Fitting a nanobody to a Microcystis tetratricopeptide repeat protein

How does a binder cover greasy side chains when charged and polar ones lie right beside them? That was the problem posed by a largely helical site on a tetratricopeptide repeat protein from Microcystis. Aromatic rings and aliphatic groups favor burial, whereas their neighbors here, including lysine, glutamate and asparagine, give up water reluctantly unless they find new partners.

The target sequence was: MSVWGKSSYSRYVRGKFSYNFRGEIYKRQKRYPEALQDYQKLLELDEKNLIAITNIGLIHYEQGDLNLASSQFQKSLEINPQSAENQLALAVTLYRQGNTGKAIKLAKSALKIDPEFSQVETLQKNLWGDKIIADARKLLSQL

The starting binder was a 113-residue nanobody: DVQLQASGGGSVQAGGSLRLSCVASQNIVSRFYMGWYRQVPGSQRERVALIFQSDTDYAGSVEGRFTISRDNAKNSIYLQMNNLKPEDSAVYYCRAFRYGDYWGQGTQVTVSS

Folding the sequences together gives this model.
Amino acid sequence: MSVWGKSSYSRYVRGKFSYNFRGEIYKRQKRYPEALQDYQKLLELDEKNLIAITNIGLIHYEQGDLNLASSQFQKSLEINPQSAENQLALAVTLYRQGNTGKAIKLAKSALKIDPEFSQVETLQKNLWGDKIIADARKLLSQL
Amino acid sequence: DVQLQASGGGSVQAGGSLRLSCVASQNIVSRFYMGWYRQVPGSQRERVALIFQSDTDYAGSVEGRFTISRDNAKNSIYLQMNNLKPEDSAVYYCRAFRYGDYWGQGTQVTVSS
Repeated sequence: MSVWGKSSYSRYVRGKFSYNFRGEIYKRQKRYPEALQDYQKLLELDEKNLIAITNIGLIHYEQGDLNLASSQFQKSLEINPQSAENQLALAVTLYRQGNTGKAIKLAKSALKIDPEFSQVETLQKNLWGDKIIADARKLLSQL
Repeated sequence: DVQLQASGGGSVQAGGSLRLSCVASQNIVSRFYMGWYRQVPGSQRERVALIFQSDTDYAGSVEGRFTISRDNAKNSIYLQMNNLKPEDSAVYYCRAFRYGDYWGQGTQVTVSS
């Protein structure tokens, strides 16, 4: 049984933490409608919650909704321009949309903030999905 | 292989305060769900407080009296326990979980009437 199935998370965990935690479980299971519902509840509690906004963008990316993904990553960067994760996620989205020049510039900026994001393992630890990781590998190889 | 070291337990009279600390051997505090659990003999471990990034969660029995916090630079979490009651007496364990599941060795808290 995975660590997610053995979590000590109980029915007494409520609020922002519980919506994030359950949203991550649903996202790992690729139950995207349920994950989105939980992250949207998190935003009702905290409308500028970067964890929720970022995860909604990541889910949209896995669903192939690149414009919606881009919108979420841009919203995250309006709140925190120094987010290496969201800079790289937007860079990968731009790359997939064919805007390679801007993508490379933004990816380099992200890696100046946090060089660990050059590692696929870091993306996996941040629960990035298979599609965005595959595209990130391609973009990162061109830096 | 993450190691967690809990400390700060002790004996205190009801109404008193204690502060628990938990230090991780690796830089994980910003990336893991972390928190405190407690156990009395003969019972299962129960959740006390959890933290992930800036979000926190508390058991109802401790809400308003206990505060979980973190210090990413020291790779540590803390539990400030105020207005302690005899019912808070237990062994307190810190936990880190997300990509693995790690427990510290416990620290005893004893609250006397």

All the structures and binding effects described here were computed, and none was measured. Residues are numbered sequentially along each chain, without an antibody numbering scheme.

In the starting model, the nanobody's CDR1 loop set Y33 among the target's aromatic rings, CDR2 gathered around target F17, and CDR3 reached target E24 and K125. Each mutant carried one replacement and was compared with the best design so far, which we'll call the incumbent.

The T56I mutant was predicted to bind the target worse than the starting design. Binder T56, in CDR2, only grazed target F17. Isoleucine exchanged its hydroxyl for extra hydrocarbon, and the mutant could not be placed on the target with confidence. So faint a contact did little to explain the loss, and threonine stayed.

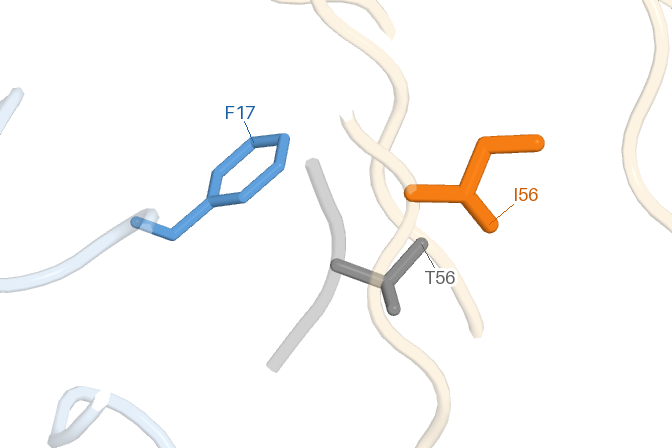
T56I is shown beside target F17, with the old side chain in gray, the new one in orange and the target in blue. Each close-up shows one of several predicted models, with close polar atoms joined by dashes; the text counts only contacts that most of the models share.

For the Y99W mutant, expected binding was on par with the incumbent's. In CDR3, Y99 had rested against target K125 and hydrogen bonded to its backbone. Tryptophan kept the packing without the bond, while binder R95 picked up a contact with target Y12. The hydrogen bond thus seemed dispensable in this setting, but with no net gain, tyrosine was retained.

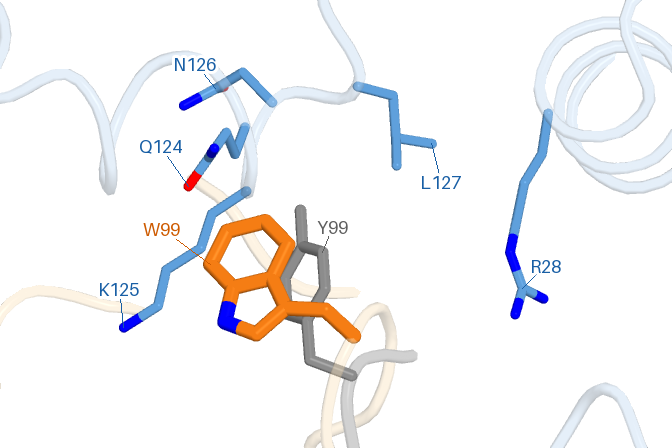
Y99W is shown with target R28, Q124, K125, N126 and L127.

Introduced into this binder, Q53R was a neutral change for predicted binding. The CDR2 glutamine had leaned on target I51. Arginine did the same and added a salt bridge to target E85 and a hydrogen bond to target N126. The binder also shifted, gaining contacts through R31, F97 and Y99 while its F52 left target N20. Perhaps the new polar pairs only repaid the cost of shedding water. The incumbent stood.

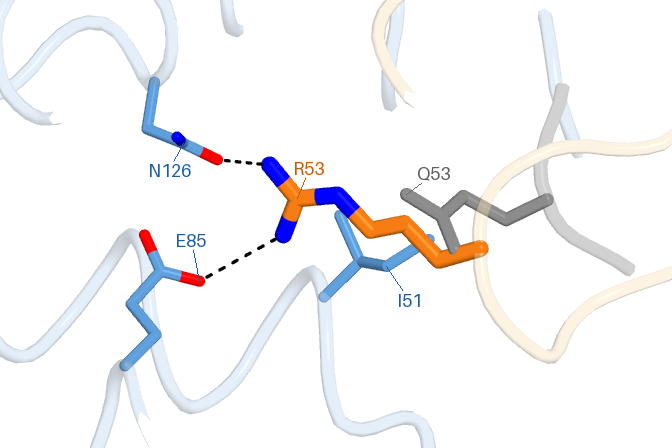
Q53R is shown with target I51, E85 and N126.

With Y33S swapped in, the nanobody ended up a weaker binder in the prediction. This CDR1 tyrosine had lain against target W4, F17, F21 and E24 while hydrogen bonding to N20 and E24. Serine gave no reliable binding arrangement and was dropped. It still offered a hydroxyl, but presumably the ring was needed both to cover the aromatic patch and to carry that hydroxyl out to its partners.

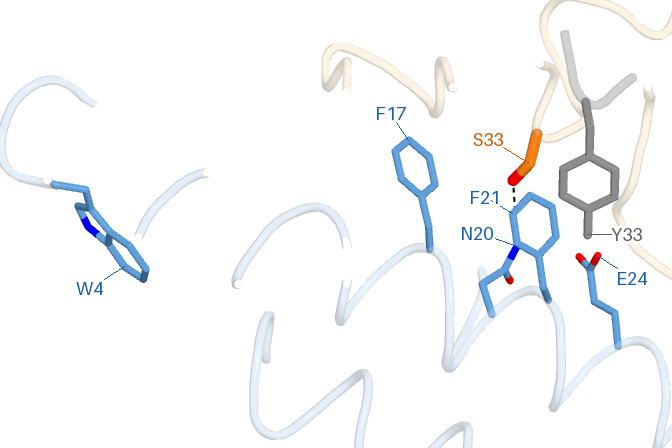
Y33S is shown with target W4, F17, N20, F21 and E24.

The Q53P mutant was predicted to bind the target worse. Where glutamine had touched target I51, proline left the binder's position uncertain. Since arginine had been tolerated, the likelier trouble was in the backbone: proline restricts its angles and removes its amide hydrogen, which may have distorted CDR2. Glutamine remained.

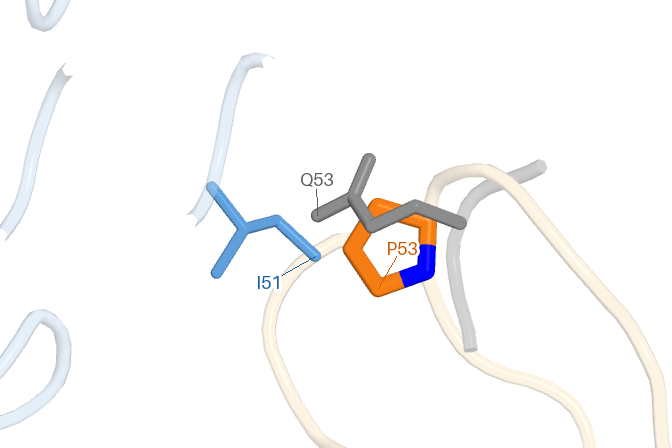
Q53P is shown beside target I51.

The R95Y mutant was predicted to bind worse than the incumbent. Binder R95, at the base of CDR3, had no persistent contact with the target, and the tyrosine version yielded no trustworthy complex. The contacts therefore offered no explanation, although an effect on the loop's shape was conceivable. The replacement was discarded.

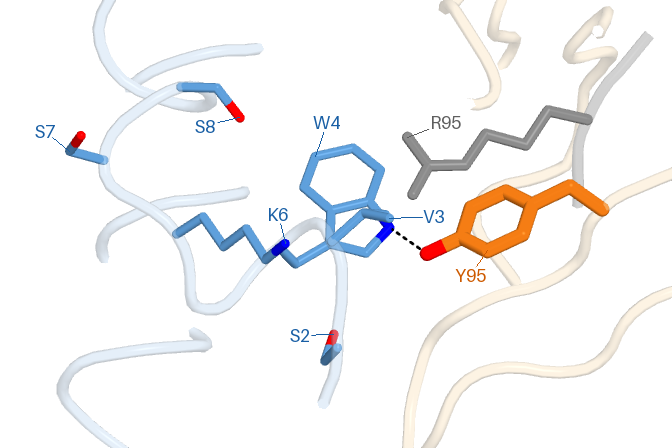
R95Y is shown with target S2, V3, W4, K6, S7 and S8.

For F52Y, binding was expected to be weaker than the incumbent's. The CDR2 phenylalanine had nestled against target F17, N20 and I51, and with just a hydroxyl added, no convincing fit emerged. That hydroxyl may have lacked room, or been buried without a partner. Phenylalanine kept its place.

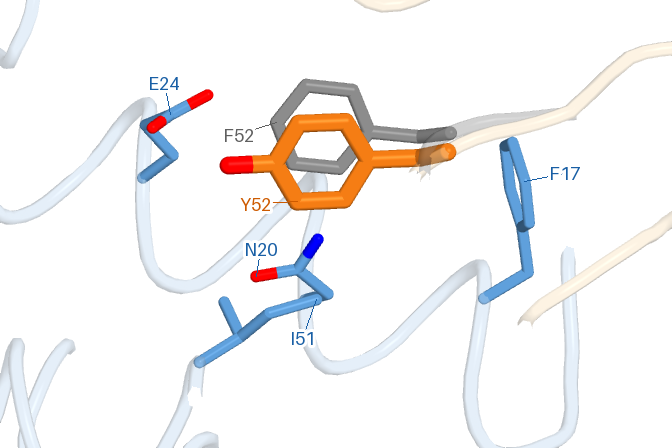
F52Y is shown with target F17, N20, E24 and I51.

Introduced into CDR2, D57W was a setback for modelled binding. Binder D57 had lain against target F17, and on paper a tryptophan might suit an aromatic neighbor. Yet the mutant found no well-defined position on the target, suggesting that the indole was too bulky or that the acid was useful. It was not kept.

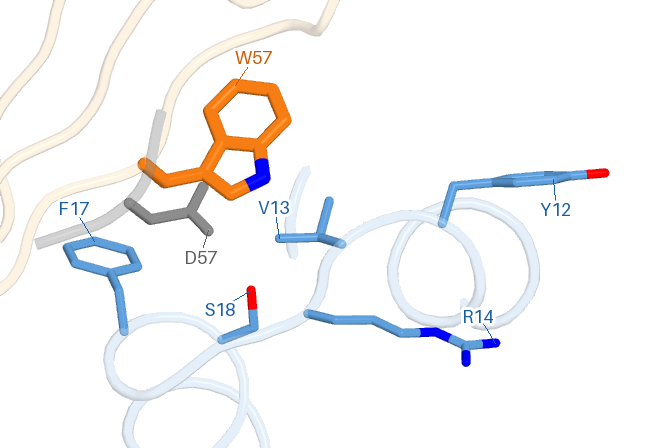
D57W is shown with target Y12, V13, R14, F17 and S18.

Swapping in T56S left the nanobody a stronger binder, by prediction. Serine brushed target F17 just as lightly as threonine had, and the contact changes appeared over in CDR3. Binder R98 now packed against target E24 and binder Y99 against target L127, while binder D101 left target V3. Taken with the isoleucine result, this hinted that a small, unbranched residue at 56 let the binder settle better. T56S became the incumbent.

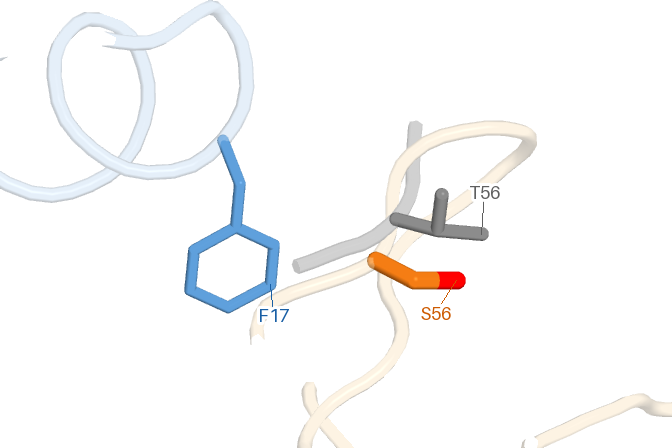
T56S is shown beside target F17.

The Y99V mutant was computed to bind about as well as this new incumbent. Valine preserved the packing against target K125 and L127 but lost the hydrogen bond to the K125 backbone. The binder moved, giving up the contacts of its Y33, F97 and R98 with target W4. In possible compensation, its R31 formed a salt bridge with target D114, and its framework residues Y37 and R45 reached target V3 and M1. Tyrosine stayed.

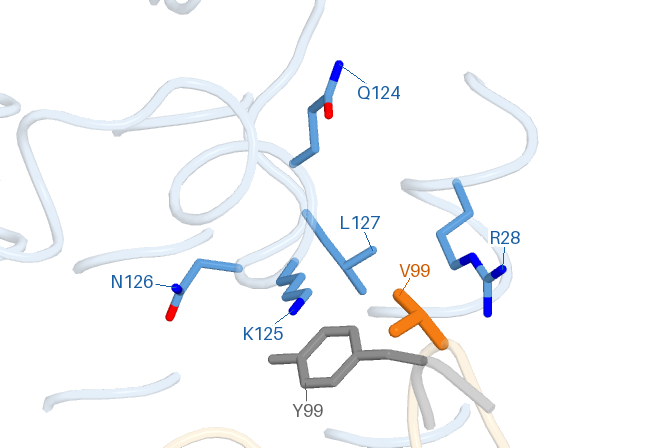
Y99V is shown with target R28, Q124, K125, N126 and L127.

The D55L mutant was predicted to bind the target better. In CDR2, aspartate had touched target K16 and F17 and formed a salt bridge with K16. Leucine gave up the bridge, kept both neighbors and extended to target N20 and I51. The binder shifted too, with its R47 meeting target W4 as its Y33, F97 and R98 lost contacts there. Apparently, burying hydrocarbon beside F17 and I51 of the target was worth more than the charge pair. D55L joined T56S in the incumbent.

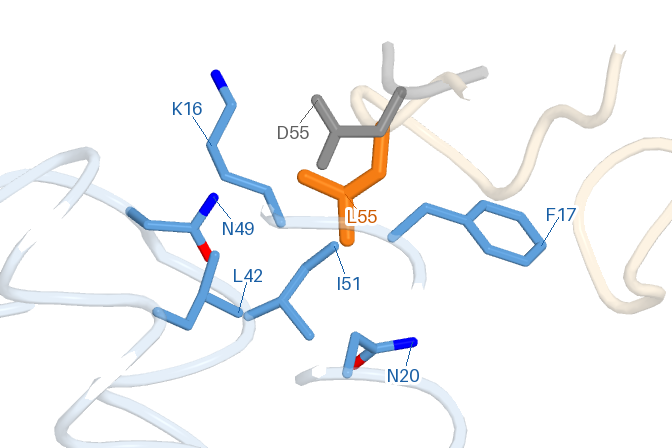
D55L is shown with target K16, F17, N20, L42, N49 and I51.

For the Y99L mutant, expected binding was far weaker than the incumbent's. Tyrosine's hydrogen bond to the backbone of target K125 gave way to leucine packing against target R28 and L127. Binder R98 also met L127, while binder F52 and L55 both lost contact with target N20. Tryptophan and valine had shed the same hydrogen bond harmlessly, so its loss alone was a poor explanation. Leucine may have unsettled the wider interface, or the bond may have mattered more after D55L. The incumbent held.

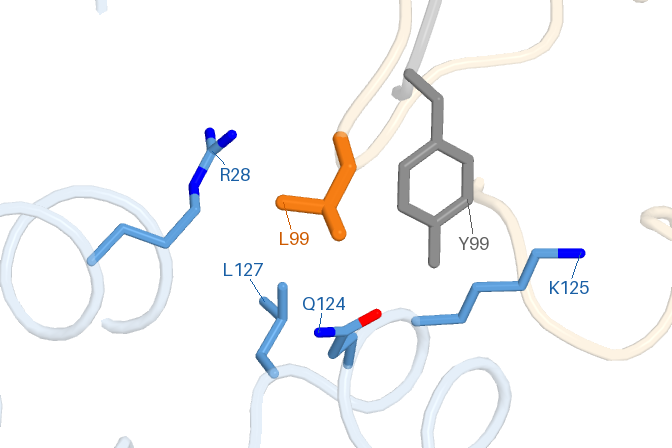
Y99L is shown with target R28, Q124, K125 and L127.

Introduced at the binder's own position 51, I51F was a major setback for predicted binding. This CDR2 isoleucine had only skimmed target F17, and the mutant produced no dependable complex. The contact was too slight to explain the damage; possibly the larger ring disturbed the packing that supported the loop. Isoleucine was retained.

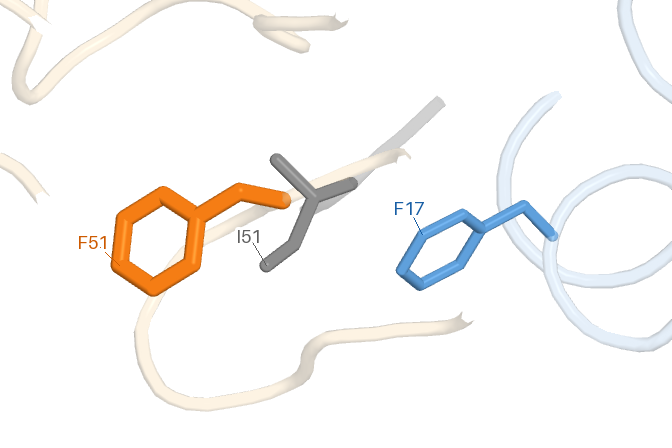
Binder I51F is shown beside target F17.

With F52W swapped in, the modelled nanobody ended up a much weaker binder. Phenylalanine had fitted against target F17, N20 and I51, whereas the tryptophan mutant could not be seated with any certainty. Both larger, more polar aromatics had now fared poorly, which suggested a snug space suited to a plain phenyl ring. F52 stayed.

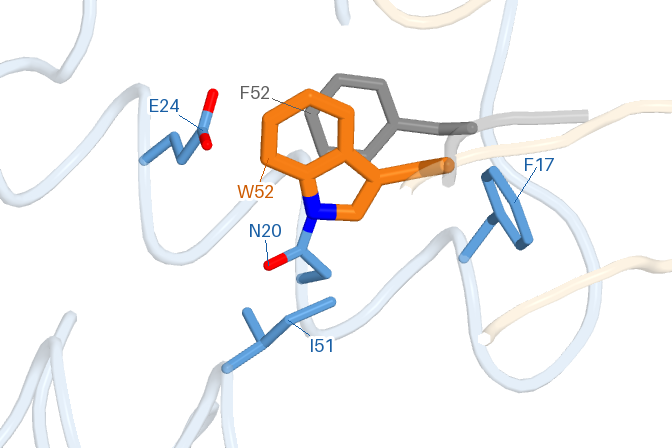
F52W is shown with target F17, N20, E24 and I51.

The R98M mutant was predicted to bind the target far worse. In CDR3, R98 had made a salt bridge with target E24, despite lying near the positive charge of target R28. Methionine offered a long, flexible chain without a charge, and left the binding geometry unresolved. The attraction to E24 seemed to outweigh any repulsion from R28, and arginine remained.

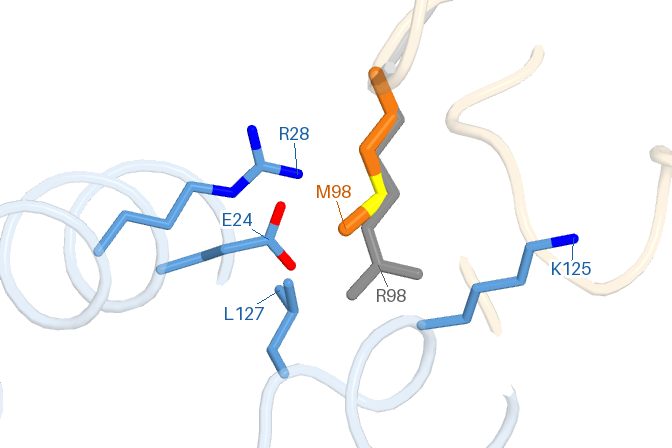
R98M is laid onto the earlier design's pose, with target E24, R28, K125 and L127.

The R98S mutant was likewise computed to bind far worse than the incumbent. Serine was polar, but short and unable to form the salt bridge to target E24, and no credible placement emerged. With both a greasy and a polar substitute rejected, the simplest inference was that this position needed a positive charge on a long arm.

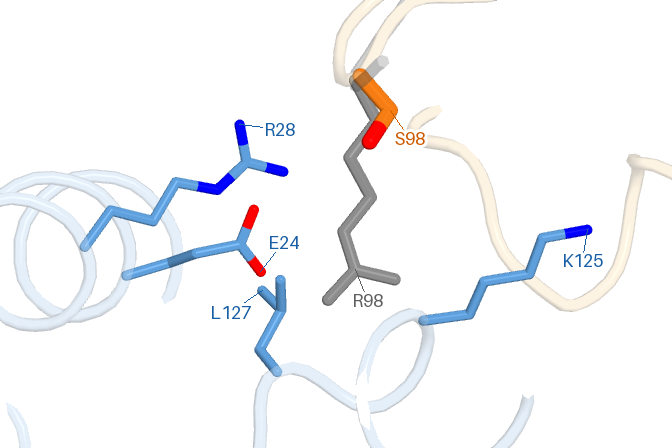
R98S is laid onto the earlier design's pose, with target E24, R28, K125 and L127.

For the D57E mutant, expected binding was stronger than the incumbent's. Glutamate kept aspartate's contact with target F17 and added hydrogen bonds to both the backbone and the side chain of target S18. One extra methylene apparently brought the same acidic group within reach of new partners, a role that the bulky tryptophan could not have filled. D57E was carried forward.

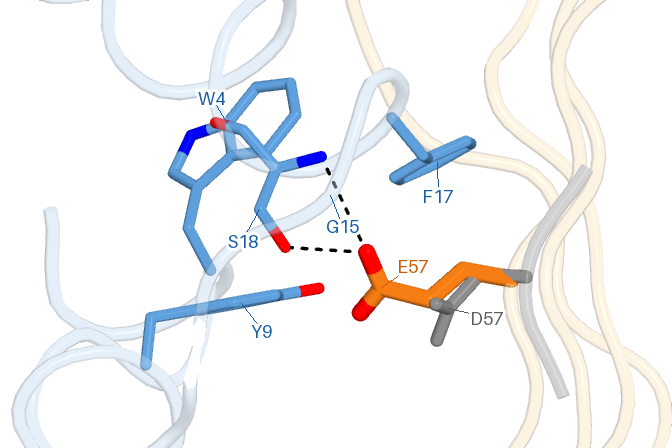
D57E is shown with target W4, Y9, G15, F17 and S18.

The best design overall thus combined D55L, T56S and D57E, three adjacent replacements in CDR2. It was predicted to bind far better than the starting nanobody, although confidence in its modelled interface was only moderate.

Its sequence was: DVQLQASGGGSVQAGGSLRLSCVASQNIVSRFYMGWYRQVPGSQRERVALIFQSLSEYAGSVEGRFTISRDNAKNSIYLQMNNLKPEDSAVYYCRAFRYGDYWGQGTQVTVSS

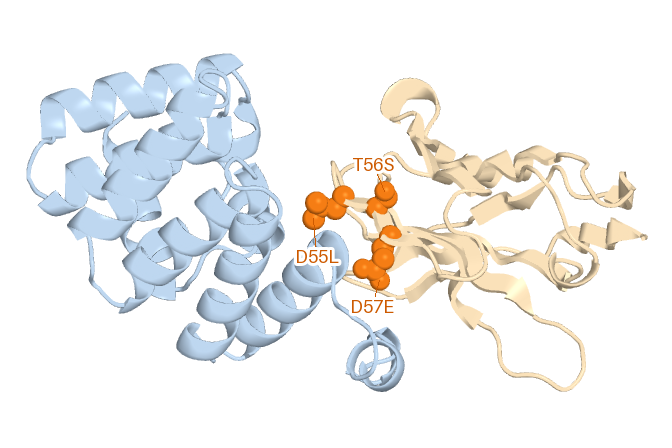
The whole final complex is shown with the target in pale blue, the binder in pale orange and the side chains that differ from the start as orange spheres.

So what did this target want from a binder? The predictions favored a tyrosine at binder position 33, covering target F17 and F21 while hydrogen bonding to N20 and E24, and an arginine at 98 to pair with that same E24. Around target F17 and I51, they favored a phenylalanine at 52 and a leucine at 55, even at the price of a salt bridge. Next along the loop, they preferred a small serine at 56 and, at 57, an acid long enough to reach target S18. Position 53 accepted arginine, and position 99 accepted tryptophan or valine in earlier designs, all without benefit.

The predictions argued against larger rings at binder position 52, bulky hydrophobic replacements at 51, 56 and 57, proline at 53, tyrosine at 95 and leucine at 99, and against stripping the ring from 33 or the charge from 98. Overall, they favored closely fitted hydrocarbon over the target's greasy patch, with polar groups on side chains long enough to meet the partners around its edge.